The surface this binder covered was a patch of beta strands with a loop alongside, on a sequence from translation initiation factor IF-2 found in a marine sediment metagenome. It offered exposed phenylalanines and small residues, bordered by charged side chains. The binder, a 68-residue helical miniprotein, lay across it with its second and third helices.

The target sequence was: MGIRHYNIIYNLVDDVDKALKGMLEPSYVEVIDGRAEVRAIFSAGRKEKAAGVHVTEGKATRGVSTRLRRGEQVVVESVVSSLRRFKDNVKEVSAGYECGVVIEDFNEFQVGDILEFFRREKAS

The binder began as: SNKEARIEEIIKKVEEAEDEEEVEALEEEFERLREETPISPDLAFEAFMRLFMRFDEIERRAEEAEQQ

Modelled complex:
């Protein structure tokens, strides 16, 4: 009797806890992959511009979110659509190296802009 | 420095490269040299930019020749 009632109580509490966790929206955190400094701007197509950058911290990564900072202002948040070293399209570029970066639907780079590359992950 | 003079020679040769194979050979030499000894970030960026843009220019010329 006692053991069965005790097990039922533990199962109920556990079930309620799982239901409450399922009702909560997951929280997200930004995971910073790297940073780069824009040092040149050039054409990447008919109306597209690319930034020639030097990666200063971590890595630049294709297909992740990017935030462009100009001084203290965030100018745009978007996605890295293209990442090139010379003729090669690459997935990532490490700190200390150079690359060409295209940002989705954005062309207004200026020399001195700072790109942050980041992902959002569940913190749960 | 001796390594920086060699990088500057690569930059000069890039201006004369006529096909992708020549540009690729210069890219490989540049990357090898920078692995041997650290070089100025400004010189490294200049070499990168010249190589990057020369490849695009060679591709563009090839596309224009096909349209003629």
């Amino acid at each position: 009797m006692g053991i069965r009632h005790y097990n039922i109580i533990y199962n109920l509490v556990d079930d309620v806890d799982k239901a409450l966790k399922g009702m909560l929206e997951p929280s997200y955190v930004e995971v910073i992959d790297g940073r780069a400094e824009v040092r040149a701007i050039f054409s990447a197509g008919r109306k597209e511009k690319a930034a020639g950058v030097h990666v200063t911290e971590g890595k630049a990564t294709r297909g992740v979110s990017t935030r462009l900072r100009r001084g203290e202002q965030v100018v745009v948040e978007s996605v890295v659509s293209s990442l090139r070293r010379f003729k090669d399209n690459v997935k990532e570029v490490s700190a200390g190296y150079e690359c060409g970066v295209v940002i989705e639907d954005f062309n207004e780079f200026q020399v001195g802009d700072i790109l942050e590359f980041f992902r959002r992950e569940k913190a749960s | 420095s001796n390594k920086e003079a060699r990088i500057e020679e690569i930059i000069k040769k890039v201006e004369e490269a006529e096909d992708e194979e020549e540009v690729e050979a210069l890219e490989e030499e540049f990357e090898r040299l920078r692995e041997e000894t650290p070089i100025s970030p400004d010189l490294a960026f200049e070499a990168f930019m010249r190589l990057f843009m020369r490849f695009d220019e060679i591709e563009r010329r090839a596309e224009e020749a096909e349209q003629q």

Every structure here was a computer model, and every effect on binding was predicted from those models, not measured. Each mutant was built on the best binder so far, the working design, and compared with it.

The binder bearing E27->Q, P41->Y and F48->Y was predicted to engage the target far less tightly than the starting design. E27, on helix 2, had leaned on target F86, while on helix 3, P41 had grazed target R39 and F48 had nestled against target F86, E98 and C99. The mutant could not be placed reliably. A hydroxyl may have been unwelcome at 48, but the swaps could not be separated, and none was kept.

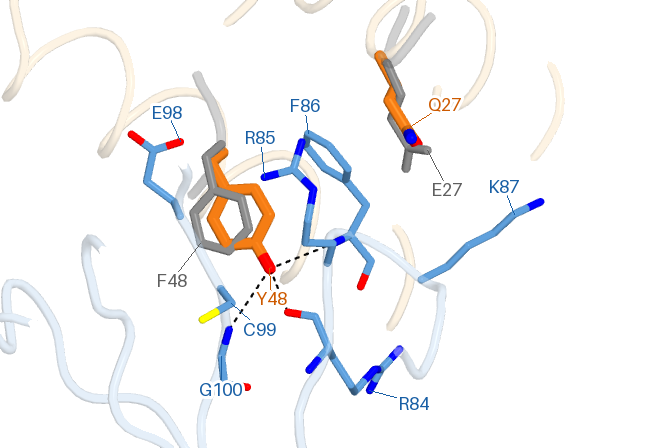
F48->Y and E27->Q near target F86, E98 and C99, with old side chains gray, new ones orange and target residues blue. These views use one predicted model apiece and draw its polar contacts as dashes; the text goes by what most predictions agree on, which may be fewer bonds.

M53->L, on helix 3, produced tighter predicted binding. The methionine had found no lasting partner, whereas leucine packed against target F42. A branched, less flexible side chain probably made a steadier neighbor for that ring. This became the working design.

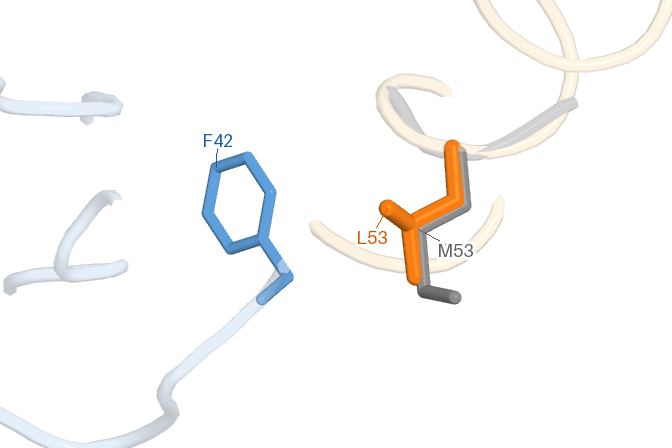
M53->L beside target F42.

In the mutant with A44->L and F45->L, both on helix 3, computed recognition of the target was much poorer. A44 had only brushed target E98, but F45 had spread across target R39, A40, G52, V53 and E98. No trustworthy pose emerged. Leucine may have covered that patch poorly at 45, or crowded the interface at 44. We left both behind.

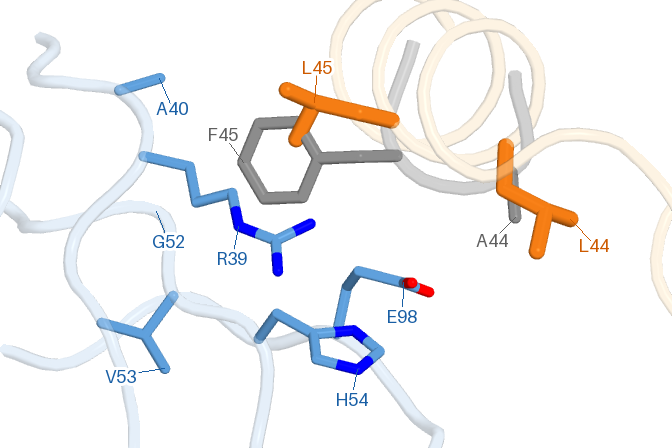
F45->L and A44->L with target R39, A40, G52, V53 and E98.

With F52->M and E59->R, further along helix 3, the binder was predicted to hold the target more firmly. Methionine kept the phenylalanine's contacts with target F42, R84 and F86 but gave up G100, and binder F48 now reached target R85 too. Perhaps the flexible chain let its neighbor settle in. Position 59 had no steady contact either way, though its charge reversal could still have contributed. Both swaps joined the working design.

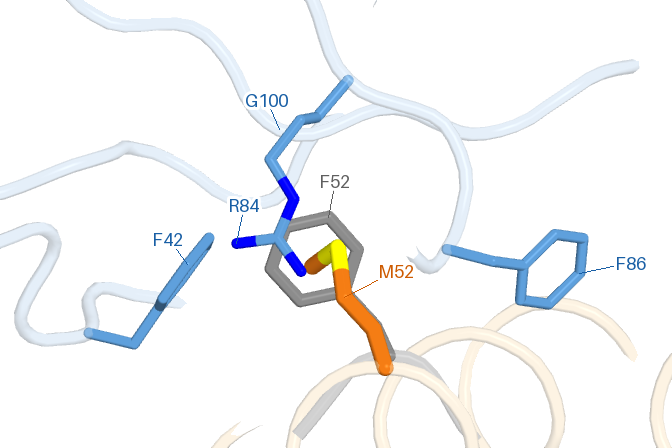
F52->M among target F42, R84, F86 and G100.

The binder bearing D42->E was expected to engage the target about as tightly as the working design. Aspartate, early in helix 3, had formed a salt bridge with target R39, and the longer glutamate did not maintain it. That bridge apparently counted for little. D42 stayed.

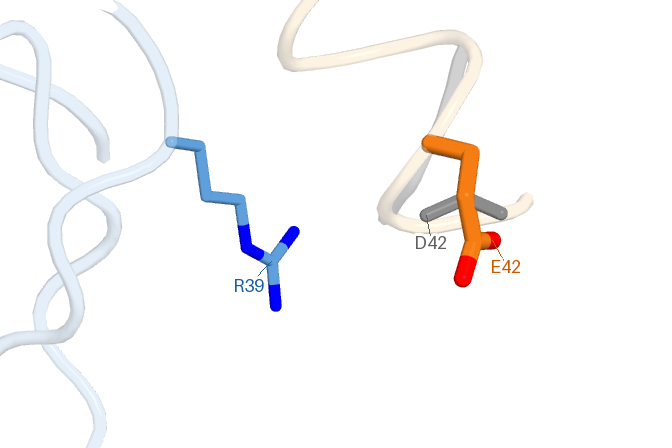
D42->E near target R39.

K12->E, E21->R and E46->S, one on each helix, produced roughly equivalent predicted binding. None of these positions touched the target steadily, before or after, which probably explained why their charges could change so quietly. The working design was unchanged.

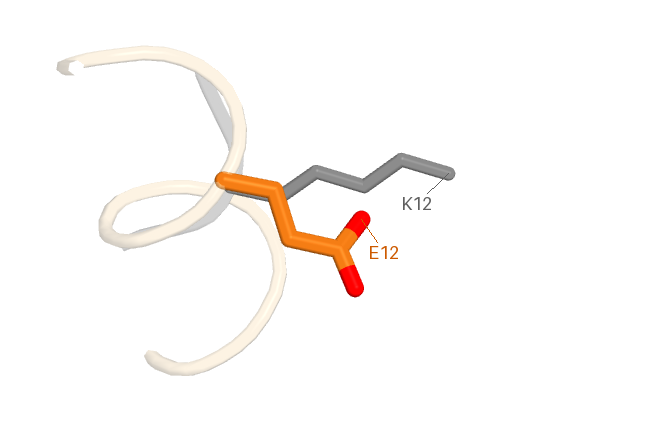
K12->E, with no target residue close enough to be drawn.

In the mutant with F48->M and M52->E, on helix 3, modelled recognition was far poorer. Position 48 kept target F86 and E98 but lost R85 and C99. Glutamate at 52 formed a salt bridge with target R84 and still touched F86, but let go of F42. Around target F86, binder F30 and E31 withdrew as V23 and F55 moved in. A new ion pair seemed poor compensation for disturbed nonpolar packing, and both swaps were dropped.

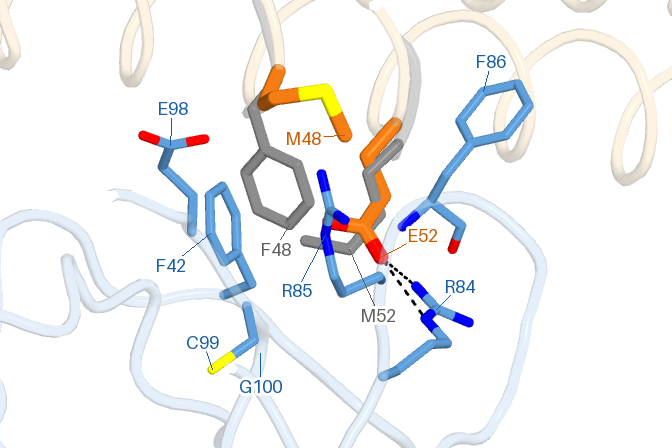
F48->M and M52->E with target F42, R84, R85, F86, E98 and C99.

With A44->S and F45->M, on helix 3, the binder was predicted to hold the target much less firmly. Serine gained a hydrogen bond to target E98. Methionine retained most of the ring's partners, trading target A40 for H54, and binder F55 picked up target F86. The contacts alone did not explain so large a loss, though a thin chain may fill this patch less well than a flat ring. Neither swap was kept.

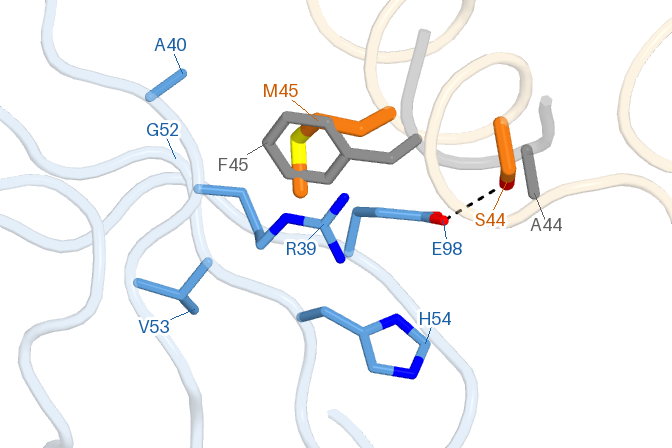
F45->M and A44->S with target R39, A40, H54 and E98.

The binder bearing R34->K and D42->E was computed to engage the target less tightly than the working design. Lysine, on helix 2, preserved the arginine's salt bridge with target E98 and its hydrogen bond to the G96 backbone, and escaped the nearby positive charge of R85. But it no longer lay against target Y97. E42 only skimmed target R39. Since D42->E alone had been neutral, suspicion fell on losing arginine's flat guanidinium, which suits an aromatic neighbor. We kept R34 and D42.

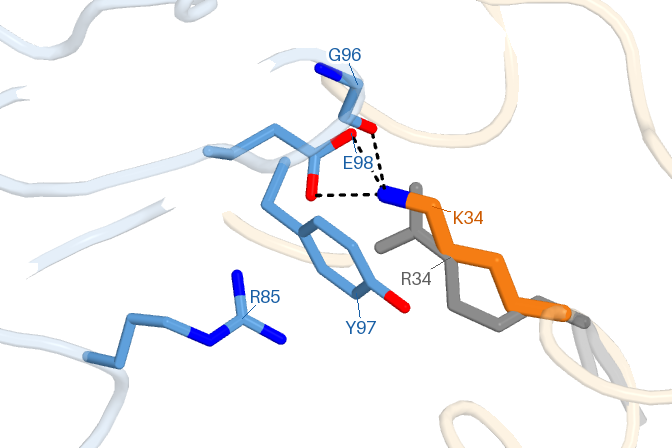
R34->K with target R85, G96, Y97 and E98.

F30->W, F45->Y and F55->I together produced far looser predicted binding. F30, on helix 2, had rested on target F86. On helix 3, F45 had covered the patch around target G52, and F55 had met K87 in the loop. With all three rings altered, the model gave no dependable arrangement, so no one swap could be blamed. All were discarded.

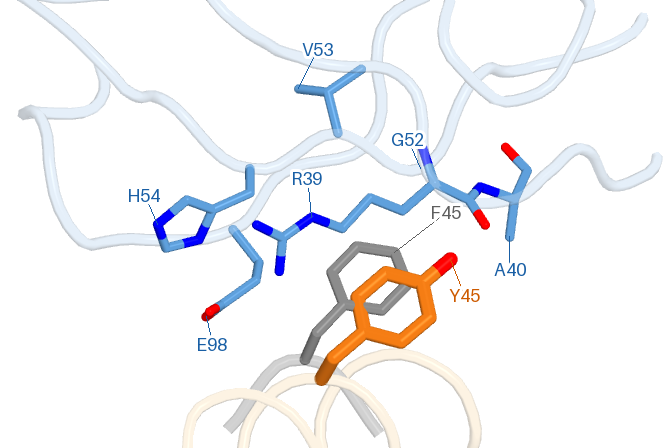
F45->Y with target R39, A40, G52, V53 and E98.

In the mutant with R34->E, D42->S and L53->N, predicted recognition was much poorer. Glutamate on helix 2 paired with target R85 and still touched Y97, but it lost the G96 hydrogen bond and faced the like charge of E98. On helix 3, serine gave up the bridge to target R39, and polar asparagine scarcely reached target F42. These losses plausibly added up, and the working design stood.

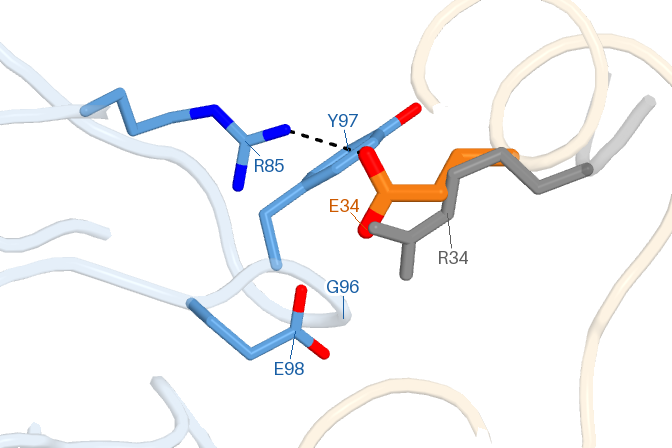
R34->E with target R85, G96, Y97 and E98.

With D42->Y, F48->Y and M52->D, all on helix 3, the binder was expected to hold the target far less firmly. No convincing pose was found. The swaps removed the acid that had paired with target R39 and put polar groups at two positions that had packed on target F86, where shedding their water could be costly. None went forward.

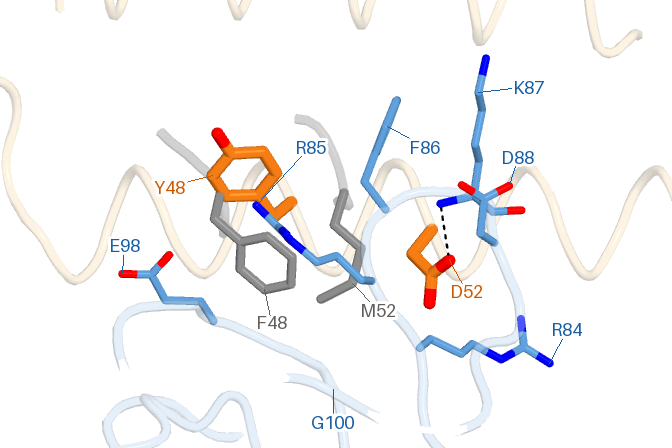
F48->Y and M52->D with target R84, R85, F86 and E98.

The binder bearing N2->L, L51->I and F55->Y was predicted to engage the target more tightly than the working design. Position 2, on helix 1, stayed clear of the interface. On helix 3, isoleucine met target F86 as leucine had, while tyrosine kept target K87 and added F86. Fuller coverage of that loop was a plausible reason, although no swap was tested alone. All three entered the working design.

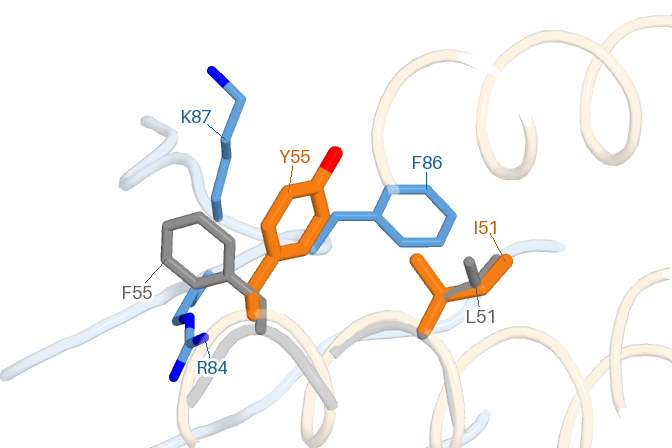
F55->Y and L51->I with target F86 and K87.

F48->M, by itself on helix 3, produced much looser predicted binding. Methionine still touched target F86, E98 and C99 but lost R85, and binder R59 came near the like-charged target R84. Here the cost traced to one swap, suggesting that nonpolar character was not enough and the site needed the ring's breadth and rigidity. F48 remained.

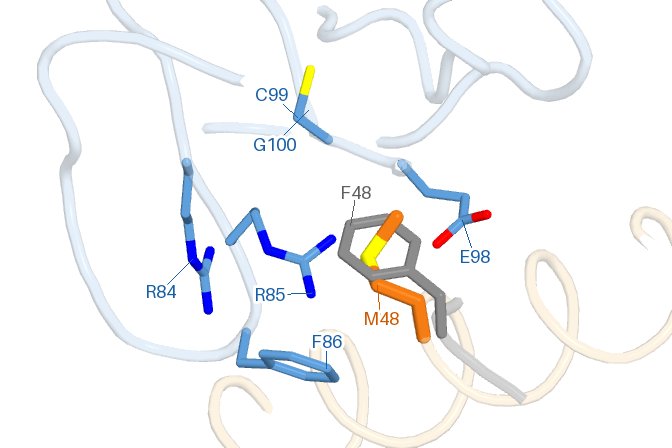
F48->M with target R84, R85, F86, E98 and C99.

In the F45->Y mutant, also on helix 3, computed recognition was far poorer. Tyrosine gained a hydrogen bond to the backbone of target G52 and kept R39, A40 and E98, but lost V53. Binder L53 also parted from target F42. Accommodating the hydroxyl may have shifted the helix, which would fit a site closely matched to phenylalanine. The swap was set aside.

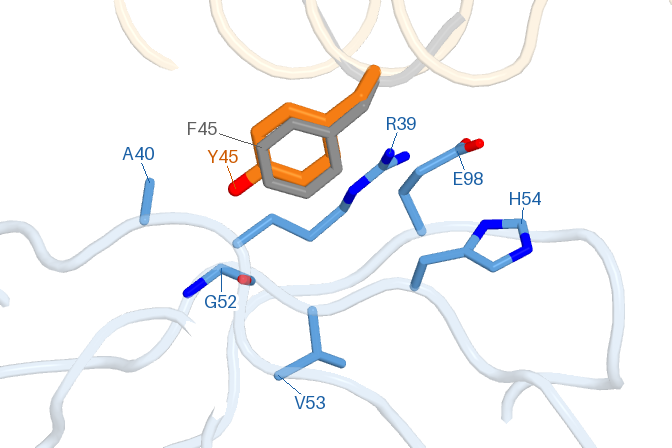
F45->Y with target R39, A40, G52, V53 and E98.

With F48->R, the binder was predicted to hold the target much less firmly. The helix 3 ring had sat among target R85, F86, E98 and C99, and its replacement yielded no reliable complex. Although E98 offered an opposite charge, arginine probably fitted poorly beside R85 and could not reproduce the ring's packing. We retained F48.

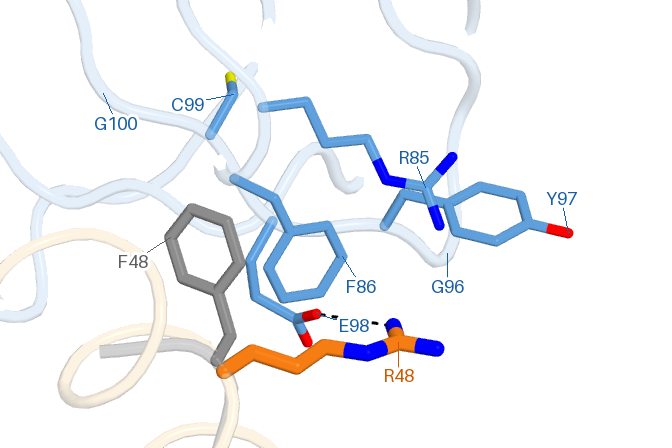
F48->R with target R85, F86, E98 and C99.

The binder bearing E31->L, D42->V and M52->P was expected to engage the target far less tightly than the working design. E31, on helix 2, had bridged to target R85 and touched F86. On helix 3, D42 had paired with target R39, and M52 had packed on target F42, R84 and F86. The mutant's position was left uncertain. Both acids were gone, and proline may also have kinked the helix. None of these swaps was kept.

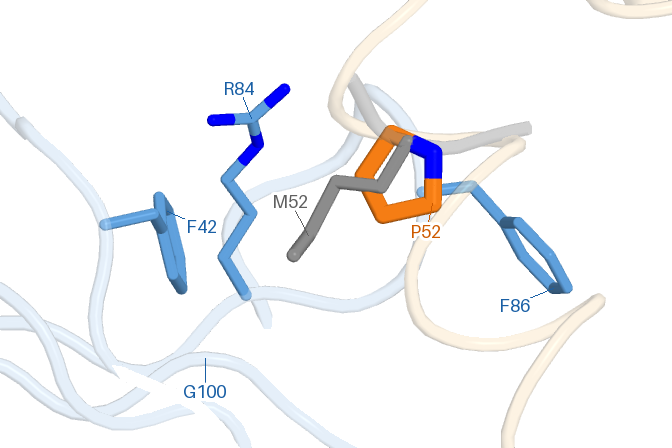
M52->P, laid onto the earlier design's pose, with target F42, R84 and F86.

The best design overall therefore carried N2->L, L51->I, F52->M, M53->L, F55->Y and E59->R. Its interface was confidently modelled, and its predicted binding was far stronger than at the start.

Its sequence was: SLKEARIEEIIKKVEEAEDEEEVEALEEEFERLREETPISPDLAFEAFMRIMLRYDEIRRRAEEAEQQ

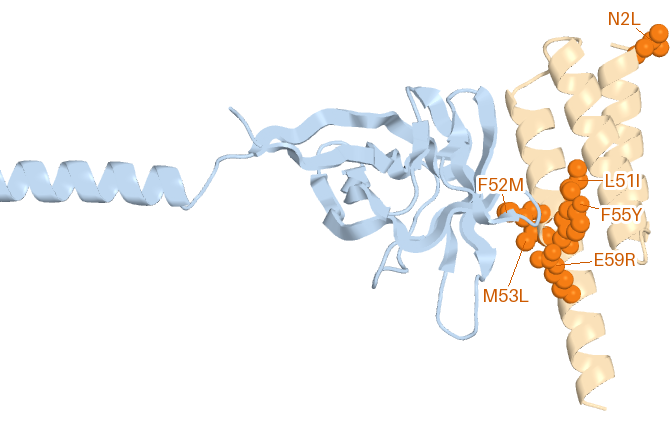
The whole final complex, with the target pale blue, the binder pale orange and side chains that differ from the start as orange spheres.

So what did this target want? Above all, the predictions favored phenylalanine at binder positions 45 and 48, the first over target A40, G52 and V53, the second among target R85, F86, E98 and C99. Around these rings they favored leucine at 53 against target F42 and, as parts of combined swaps, methionine at 52 between target F42 and F86, with isoleucine at 51 and tyrosine at 55 on the F86 loop. Arginine appeared to suit binder position 34, meeting target G96, Y97 and E98 at once.

At the rim, binder E24, E31, D42 and D56 paired with target K87, R85, R39 and R84 respectively, though only the D42 bridge was tested alone, and it seemed dispensable. The predictions argued against replacing either central ring, even with tyrosine or methionine, and, less directly, against acids or proline at 52. On this surface, they favored preserving close nonpolar packing over trading it for a new hydrogen bond or salt bridge.